A lone tyrosine, the only one in this bacterial ferredoxin, sits on a helical surface among acidic, polar and hydrophobic side chains. That surface is the target site for a 93-residue minibinder.

Target sequence: MHNSDRRMEDCIKQCQECSDVCQDTLYNHCLEMGGEHAEAQHVKLMTDCIQACVTAAEFMSRNSPHHGALCAACAEICEACAESCDRIGGKEMDRCAEVCRSCAESCREMSKMKKAA

Starting binder, the first parent sequence: GSSFSDLFAALVDDDFLEEFEKQVRKLAEDDDDDEEQVERVIRSARAFNKMLKRAEKSDDDERARVLAEAAKVFFQVQQTRVRRLRLRRRRKS

Modelled complex:
């Protein structure tokens, strides 16, 4: 197994984990809390993050030649979601933000990898 | 249009939700890890059904639109989760 293959597999797992955490947080915490947690802008960002992470993981799993572009977009969306979680605050939001930032960093690294090696 | 109304009506339908849960549970039989993931999906679907029923009673059209779009993404993502569970079952078979 090449090192680049291991990095991609790790990024896939991080995207899947990020999507799972964001879904659980949004549907089982944010919507139950209401107020800031259920505000339209926050719900839209959480939803975008979920969809971007699932899509990025699928592109990588198929070894799409375009997975780098998807990962770059996913990284930007995950950062925006993490900032929205920080603005709201609380234990569940802090965990969600941490997972989103870890995923964003991994996706950013994947978006910069060259296949020439 | 009618596709939004059809989706919203299906998502608040308790019979649809019950059938969805039965189908998802069948995919995880005999695997504790799959069962935990299935339970998360079911819990999320129930929470979403509850929120959609609250939105149906509300006069806030923007909130209803935001929740309906989130529901659309939720079910698209569940299709991906179900596909992952099916692939894991095939490898174990």
């Amino acid at each position: 197994m090449h090192n680049s293959d291991r990095r991609m597999e790790d990024c896939i797992k991080q995207c899947q984990e990020c999507s799972d955490v964001c879904q659980d947080t949004l549907y089982n915490h944010c919507l139950e809390m209401g107020g800031e947690h259920a505000e339209a802008q926050h719900v839209k960002l959480m939803t975008d993050c979920i969809q971007a992470c699932v899509t990025a993981a699928e592109f990588m799993s198929r070894n799409s030649p375009h997975h780098g572009a998807l990962c770059a977009a996913c990284a930007e969306i995950c950062e925006a979601c993490a900032e929205s979680c920080d603005r709201i605050g609380g234990k569940e939001m802090d965990r969600c933000a941490e997972v989103c930032r870890s995923c964003a960093e991994s996706c950013r690294e994947m978006s910069k990898m060259k296949k020439a090696a | 249009g009618s596709s939004f109304s059809d989706l919203f009506a299906a998502l608040v339908d308790d019979d649809f939700l019950e059938e969805f849960e039965k189908q998802v549970r069948k995919l995880a039989e005999d695997d504790d890890d799959d069962e935990e993931q299935v339970e998360r999906v079911i819990r999320s679907a129930r929470a979403f059904n509850k929120m959609l029923k609250r939105a149906e009673k509300s006069d806030d059209d923007e909130r209803a639109r935001v929740l309906a779009e989130a529901a659309k993404v939720f079910f698209q993502v569940q299709q991906t989760r179900v596909r992952r569970l099916r692939l894991r079952r095939r490898r174990k078979s």

Every structure and outcome here is computed, and none has been confirmed by experiment. All mutations are in the binder, and each variant is compared with its parent sequence, the best design so far.

## Variant 1: p.Arg83Thr

Arg83 lies in binder helix 4, with no assignable contacts because the starting design cannot be placed reliably on the target. Is the p.Arg83Thr variant predicted to bind worse than the parent sequence?

Result: No, it is about equivalent. Placement remains uncertain, and the mutation is not kept.

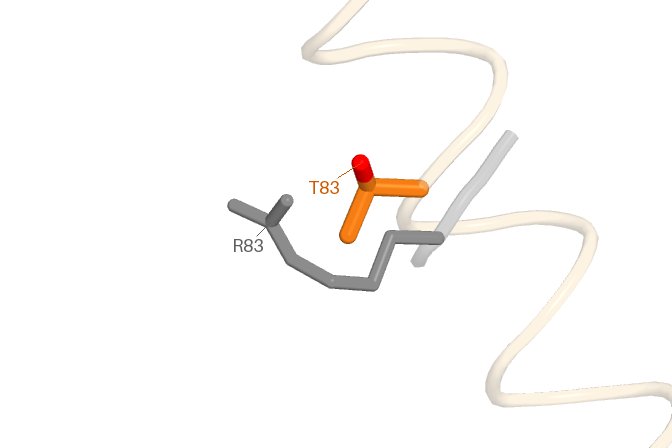
Close-up of p.Arg83Thr, with the old side chain gray and the new one orange; target residues, otherwise blue, are too distant to draw. In every panel, a dashed line is a polar contact in that particular model; the text goes by what most predictions agree on, which may be fewer bonds.

## Variant 2: p.Arg84Gly

Neighboring Arg84 likewise has no known partner. Does p.Arg84Gly make a better or a worse predicted binder?

Result: Neither; it stays comparable. Removing this side chain leaves the docking unresolved, and Arg84 stays.

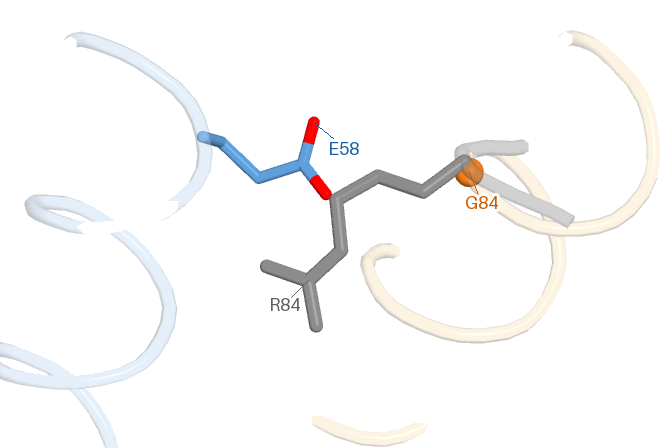
Close-up of p.Arg84Gly with target Glu58.

## Variant 3: p.Arg81Phe

The contacts of Arg81, also in helix 4, are undefined. Does p.Arg81Phe reduce predicted binding?

Result: Yes, it reduces it. An aromatic ring replaces a positive charge, but no dependable model of the complex shows why that hurts.

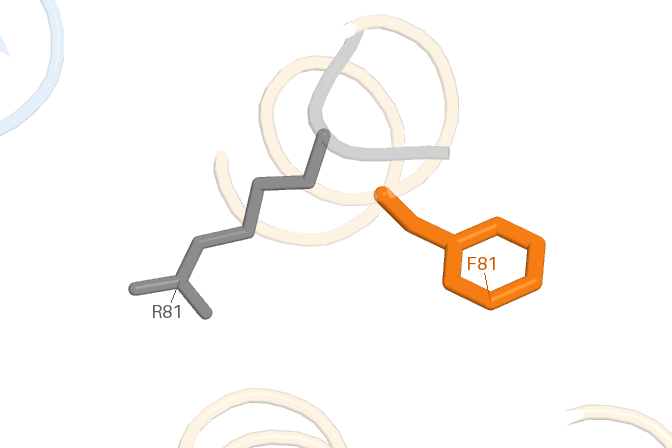
Close-up of p.Arg81Phe, with no target residue near enough to draw.

## Variant 4: p.Ser44Ile

Ser44, in binder helix 3, has no established contacts. Is the p.Ser44Ile variant expected to bind worse than the parent sequence?

Result: No, it is roughly equivalent. The larger, hydrophobic side chain does not settle the binder's position and is not kept.

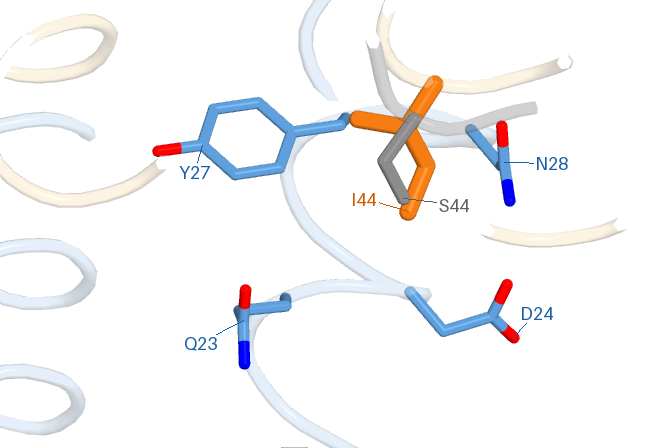
Close-up of p.Ser44Ile with target Gln23, Asp24, Tyr27 and Asn28.

## Variant 5: p.Arg81Gly

Binder Arg81 still has no identifiable partner. Does p.Arg81Gly give a better or a worse binder in the model?

Result: A worse binder. Since phenylalanine and glycine both fall short, arginine's charge or reach may matter, though the docking is too uncertain to tell.

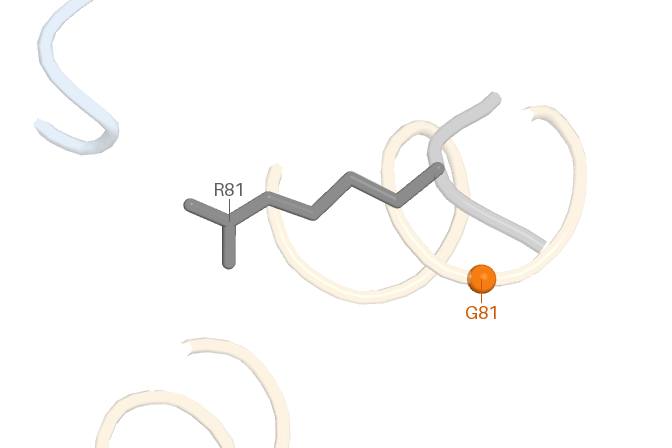
Close-up of p.Arg81Gly, with no target residue in drawing range.

## Variant 6: p.Met51His

Met51 sits in helix 3, its contacts also unknown. Does p.Met51His reduce computed binding?

Result: No, it greatly increases it, and this variant becomes the parent sequence. The binder now takes a well-defined position. His51 rests against target Leu31 and Glu32, and hydrogen-bonds to Glu32 and the backbone of Tyr27. Its compact polar ring probably anchors the helix through bonds that methionine cannot supply.

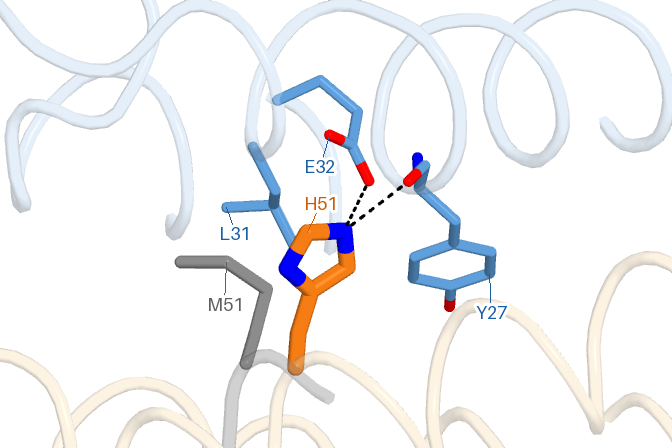
Close-up of p.Met51His with target Tyr27, Leu31 and Glu32.

## Variant 7: p.Lys57Arg

Lys57, in helix 3, makes no consistent contact with the target. Is the p.Lys57Arg variant predicted to bind worse?

Result: No, it is about equivalent, and Lys57 stays. Arginine finds no lasting partner either, so exchanging like charges here probably changes little.

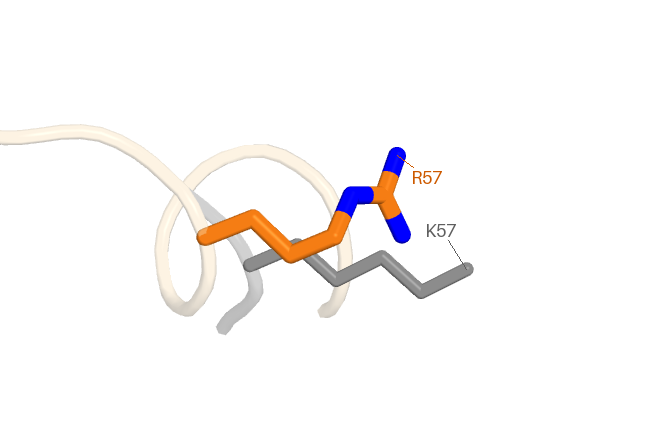
Close-up of p.Lys57Arg, with no target residue close enough to show.

## Variant 8: p.Ala10Glu

Ala10, in helix 1, has no regular target partner. Does p.Ala10Glu make a better or a worse predicted binder?

Result: A worse binder. Glu10 also stays off the target, yet binder Arg40 and Arg43 lose their salt bridges to target Glu17 and Asp24, respectively, and binder Arg81 loses its hydrogen bond to Gln23. The effect seems indirect, perhaps through helix packing or added negative charge.

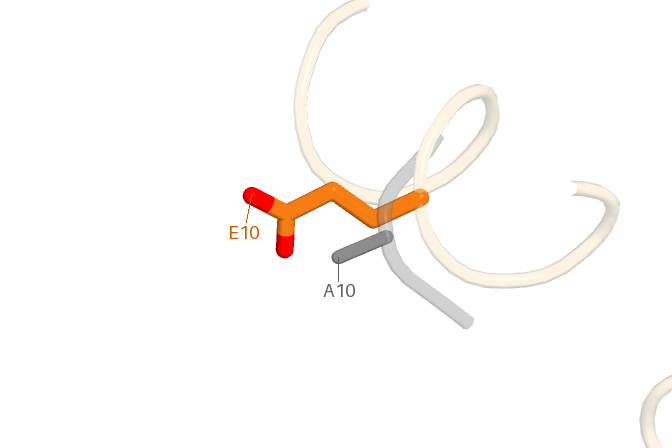
Close-up of p.Ala10Glu, with the target too distant to draw.

## Variant 9: p.Leu67Val

Leu67, in helix 4, lies against target Leu31. Does p.Leu67Val reduce modelled binding?

Result: Yes, it reduces it sharply. Val67 has no sustained target contact, and binder Arg81 loses its bond to Gln23. Valine is probably too short to reach Leu31, and its branching near the backbone suits a helix less well.

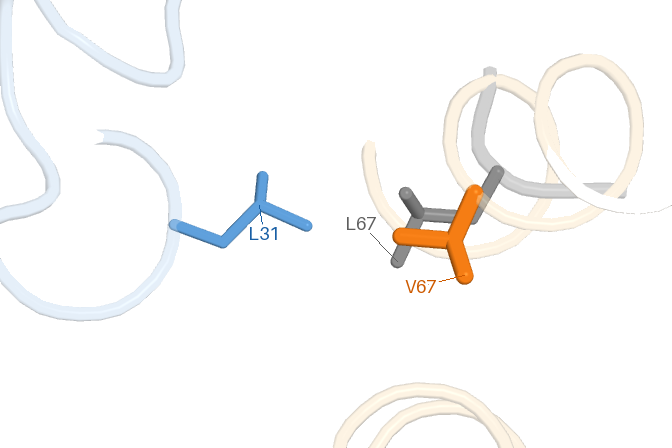
Close-up of p.Leu67Val with target Leu31.

## Variant 10: p.Gln78His

Gln78, in helix 4, hydrogen-bonds to target Gln23. Is the p.Gln78His variant expected to bind worse than the parent sequence?

Result: Yes, it is worse. His78 keeps that bond and binder Ala70 gains contact with target Thr47, but binder Arg81 lets go of Gln23. The rigid ring may fit less well than a flexible amide.

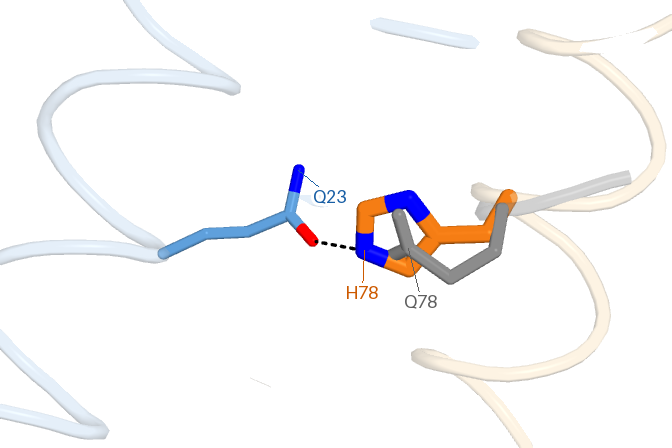
Close-up of p.Gln78His with target Gln23.

## Variant 11: p.Thr80Lys

Thr80, in helix 4, touches target Val54 and Glu58 and hydrogen-bonds to the latter. Is the predicted binder better or worse with p.Thr80Lys?

Result: Worse. Lys80 forms a salt bridge with Glu58 but leaves Val54. Binder Arg40, Val77 and Arg81 also lose their respective links to target Glu17, Ile50 and Gln23. The new charge pair apparently cannot replace threonine's close fit.

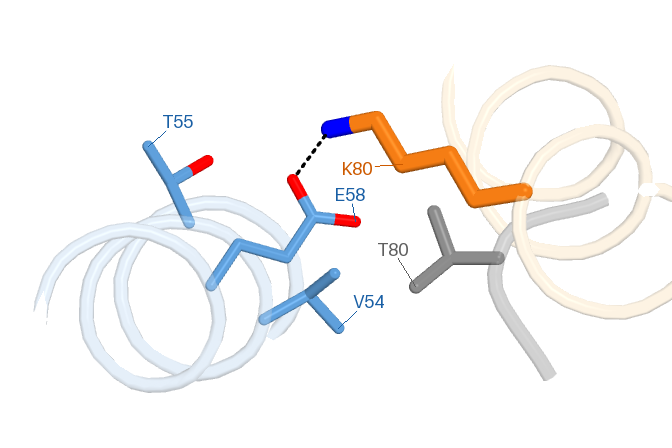
Close-up of p.Thr80Lys with target Val54, Thr55 and Glu58.

## Variant 12: p.Val77Phe

Val77, in helix 4, nestles against target Ile50 and Val54. Does p.Val77Phe reduce predicted binding?

Result: Yes, by a wide margin. Phe77 keeps Val54 but trades Ile50 for the target's polar Gln23. The ring is probably too bulky for the space that valine fills.

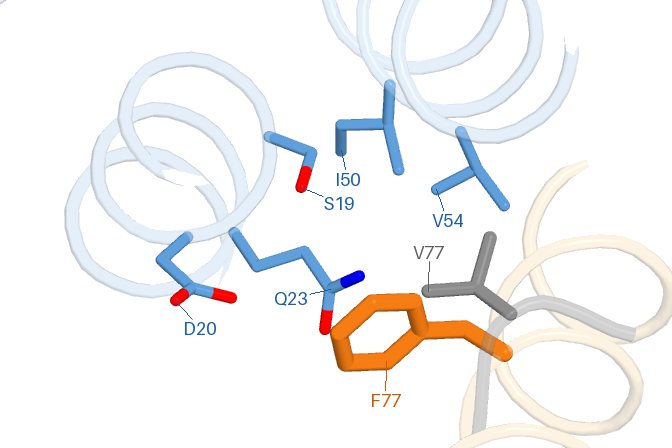
Close-up of p.Val77Phe with target Ser19, Asp20, Gln23, Ile50 and Val54.

## Variant 13: p.Phe74Leu

Phe74, in helix 4, leans on target Tyr27. Is the p.Phe74Leu variant computed to bind worse than the parent sequence?

Result: Yes, it is worse. Leu74 touches target Gln23, Tyr27 and Ile50, but binder His51 no longer packs against Glu32, and binder Gln76 and Arg81 lose their bonds to Gln51 and Gln23. Contact between aromatic rings may hold the helices in better register.

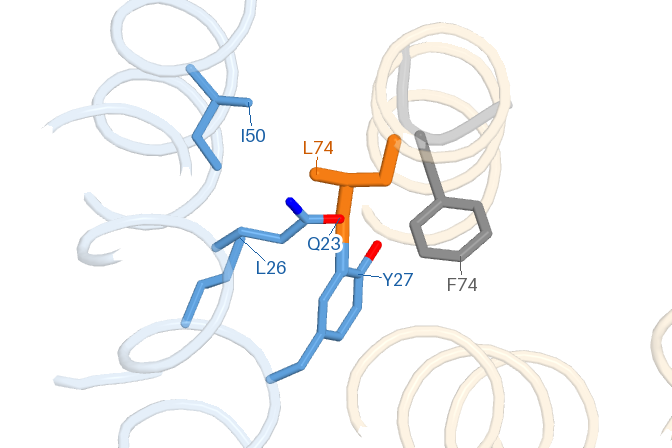
Close-up of p.Phe74Leu with target Gln23, Leu26, Tyr27 and Ile50.

## Variant 14: p.Glu69Arg

Glu69, in helix 4, has no persistent target contact. Does p.Glu69Arg yield a better or a worse binder in the model?

Result: A far worse binder. Arg69 meets target Leu31 and the binder shifts, separating its Ser44, Val66 and Leu67 from target Tyr27, Lys44 and Leu31, respectively. Reversing the charge may favor a less well-packed arrangement.

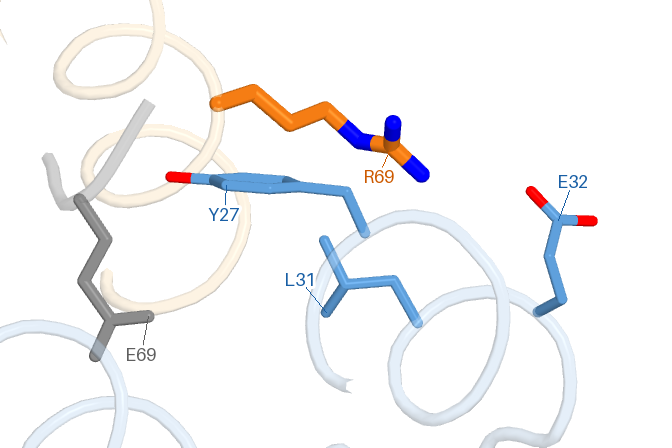
Close-up of p.Glu69Arg with target Tyr27, Leu31 and Glu32, the old binder superimposed on the new placement.

## Variant 15: p.His51Tyr

Binder His51 touches target Leu31 and hydrogen-bonds to Glu32 and the Tyr27 backbone. Does p.His51Tyr reduce expected binding?

Result: Yes, severely, and the binder can no longer be placed reliably. As methionine also leaves the docking unresolved, this position seems to need histidine's particular size and bonding geometry.

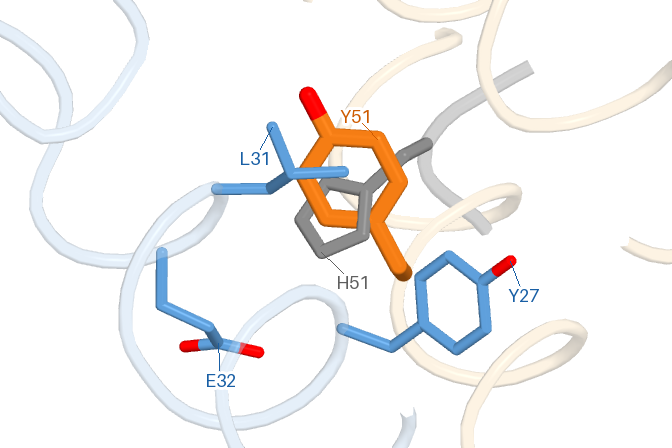
Close-up of p.His51Tyr with target Tyr27, Leu31 and Glu32.

## Variant 16: p.Phe74Met

In the parent sequence, Phe74 still meets target Tyr27. Is the p.Phe74Met variant predicted to bind worse?

Result: Yes, it is worse. Met74 retains the Tyr27 contact, while binder Arg81 loses its bond to Gln23. Together with the leucine variant, this suggests that a flat ring offers more here than hydrophobicity alone.

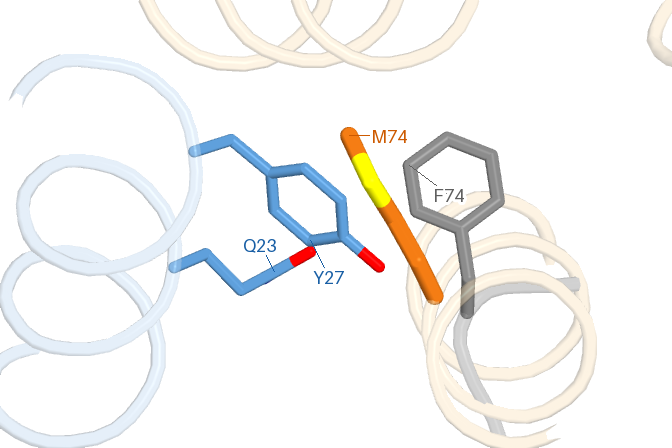
Close-up of p.Phe74Met with target Gln23 and Tyr27.

## Variant 17: p.Ser44Asn

With the binder docked, Ser44 in helix 3 touches target Tyr27. Does p.Ser44Asn make a better or a worse predicted binder?

Result: A far better binder, and the mutation is kept. Asn44 stays against Tyr27 and hydrogen-bonds to target Asp24 and Asn28. Binder Arg40 and Phe48 gain packing against Asp24 and Leu31, respectively. The amide probably makes bonds that serine is too short to form. Isoleucine lacks such a group, though it was tried only without His51.

Binder Arg40, Val77 and Arg81 lose their links to target Glu17, Ile50 and Gln23 here too, so those losses alone are unlikely to explain the earlier setbacks.

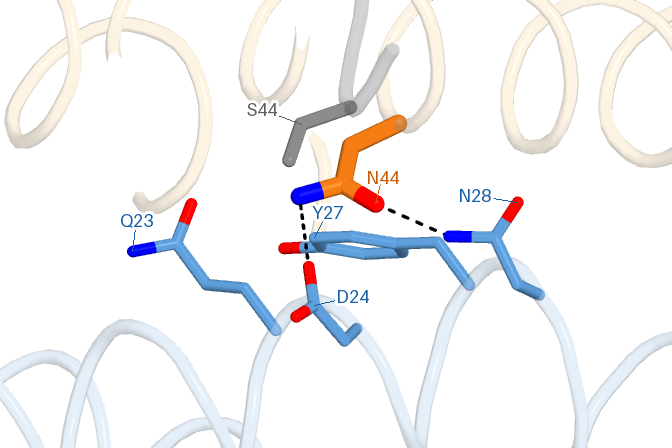
Close-up of p.Ser44Asn with target Gln23, Asp24, Tyr27 and Asn28.

## What the predictions favor

The best design overall carries p.Met51His and p.Ser44Asn, and is predicted to bind far better than the starting binder.

Final sequence: GSSFSDLFAALVDDDFLEEFEKQVRKLAEDDDDDEEQVERVIRNARAFNKHLKRAEKSDDDERARVLAEAAKVFFQVQQTRVRRLRLRRRRKS

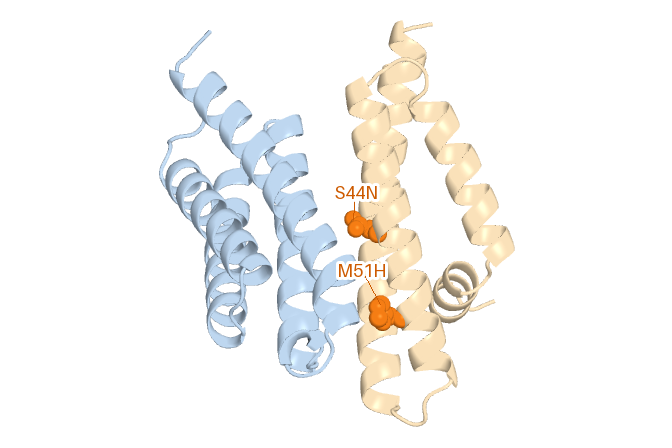
The final complex, with the target pale blue, the binder pale orange, and the side chains from p.Ser44Asn and p.Met51His as orange spheres.

The predictions favor a pair of helices gathered around target Tyr27 and Leu31. Helix 3 needs compact hydrogen-bonding side chains: His51 for target Glu32, and Asn44 for target Asp24 and Asn28. Binder Ala47, Phe48, Leu67 and Phe74 supply the hydrophobic packing, with leucine's reach preferred at 67 and an aromatic ring at 74.

Positive side chains meet the target's acids, with binder Arg40, Arg43 and Arg81 at the Asp20 and Asp24 patch, and Lys50 at Glu32. Along helix 4, small Val66, Val73, Val77 and Thr80 fit against the target from Ala40 to Glu58, while Gln76 and Gln78 bond to target Gln51 and Gln23. Several of these positions were never varied, so their roles rest on modelled contacts alone.

The predictions disfavor methionine or tyrosine at binder position 51, valine at 67, a bulky ring at 77, histidine at 78, lysine at 80 and the loss of Arg81. They also warn against glutamate at 10 and arginine at 69, where changing the charge weakens modelled binding even though the original residues have no steady hold on the target.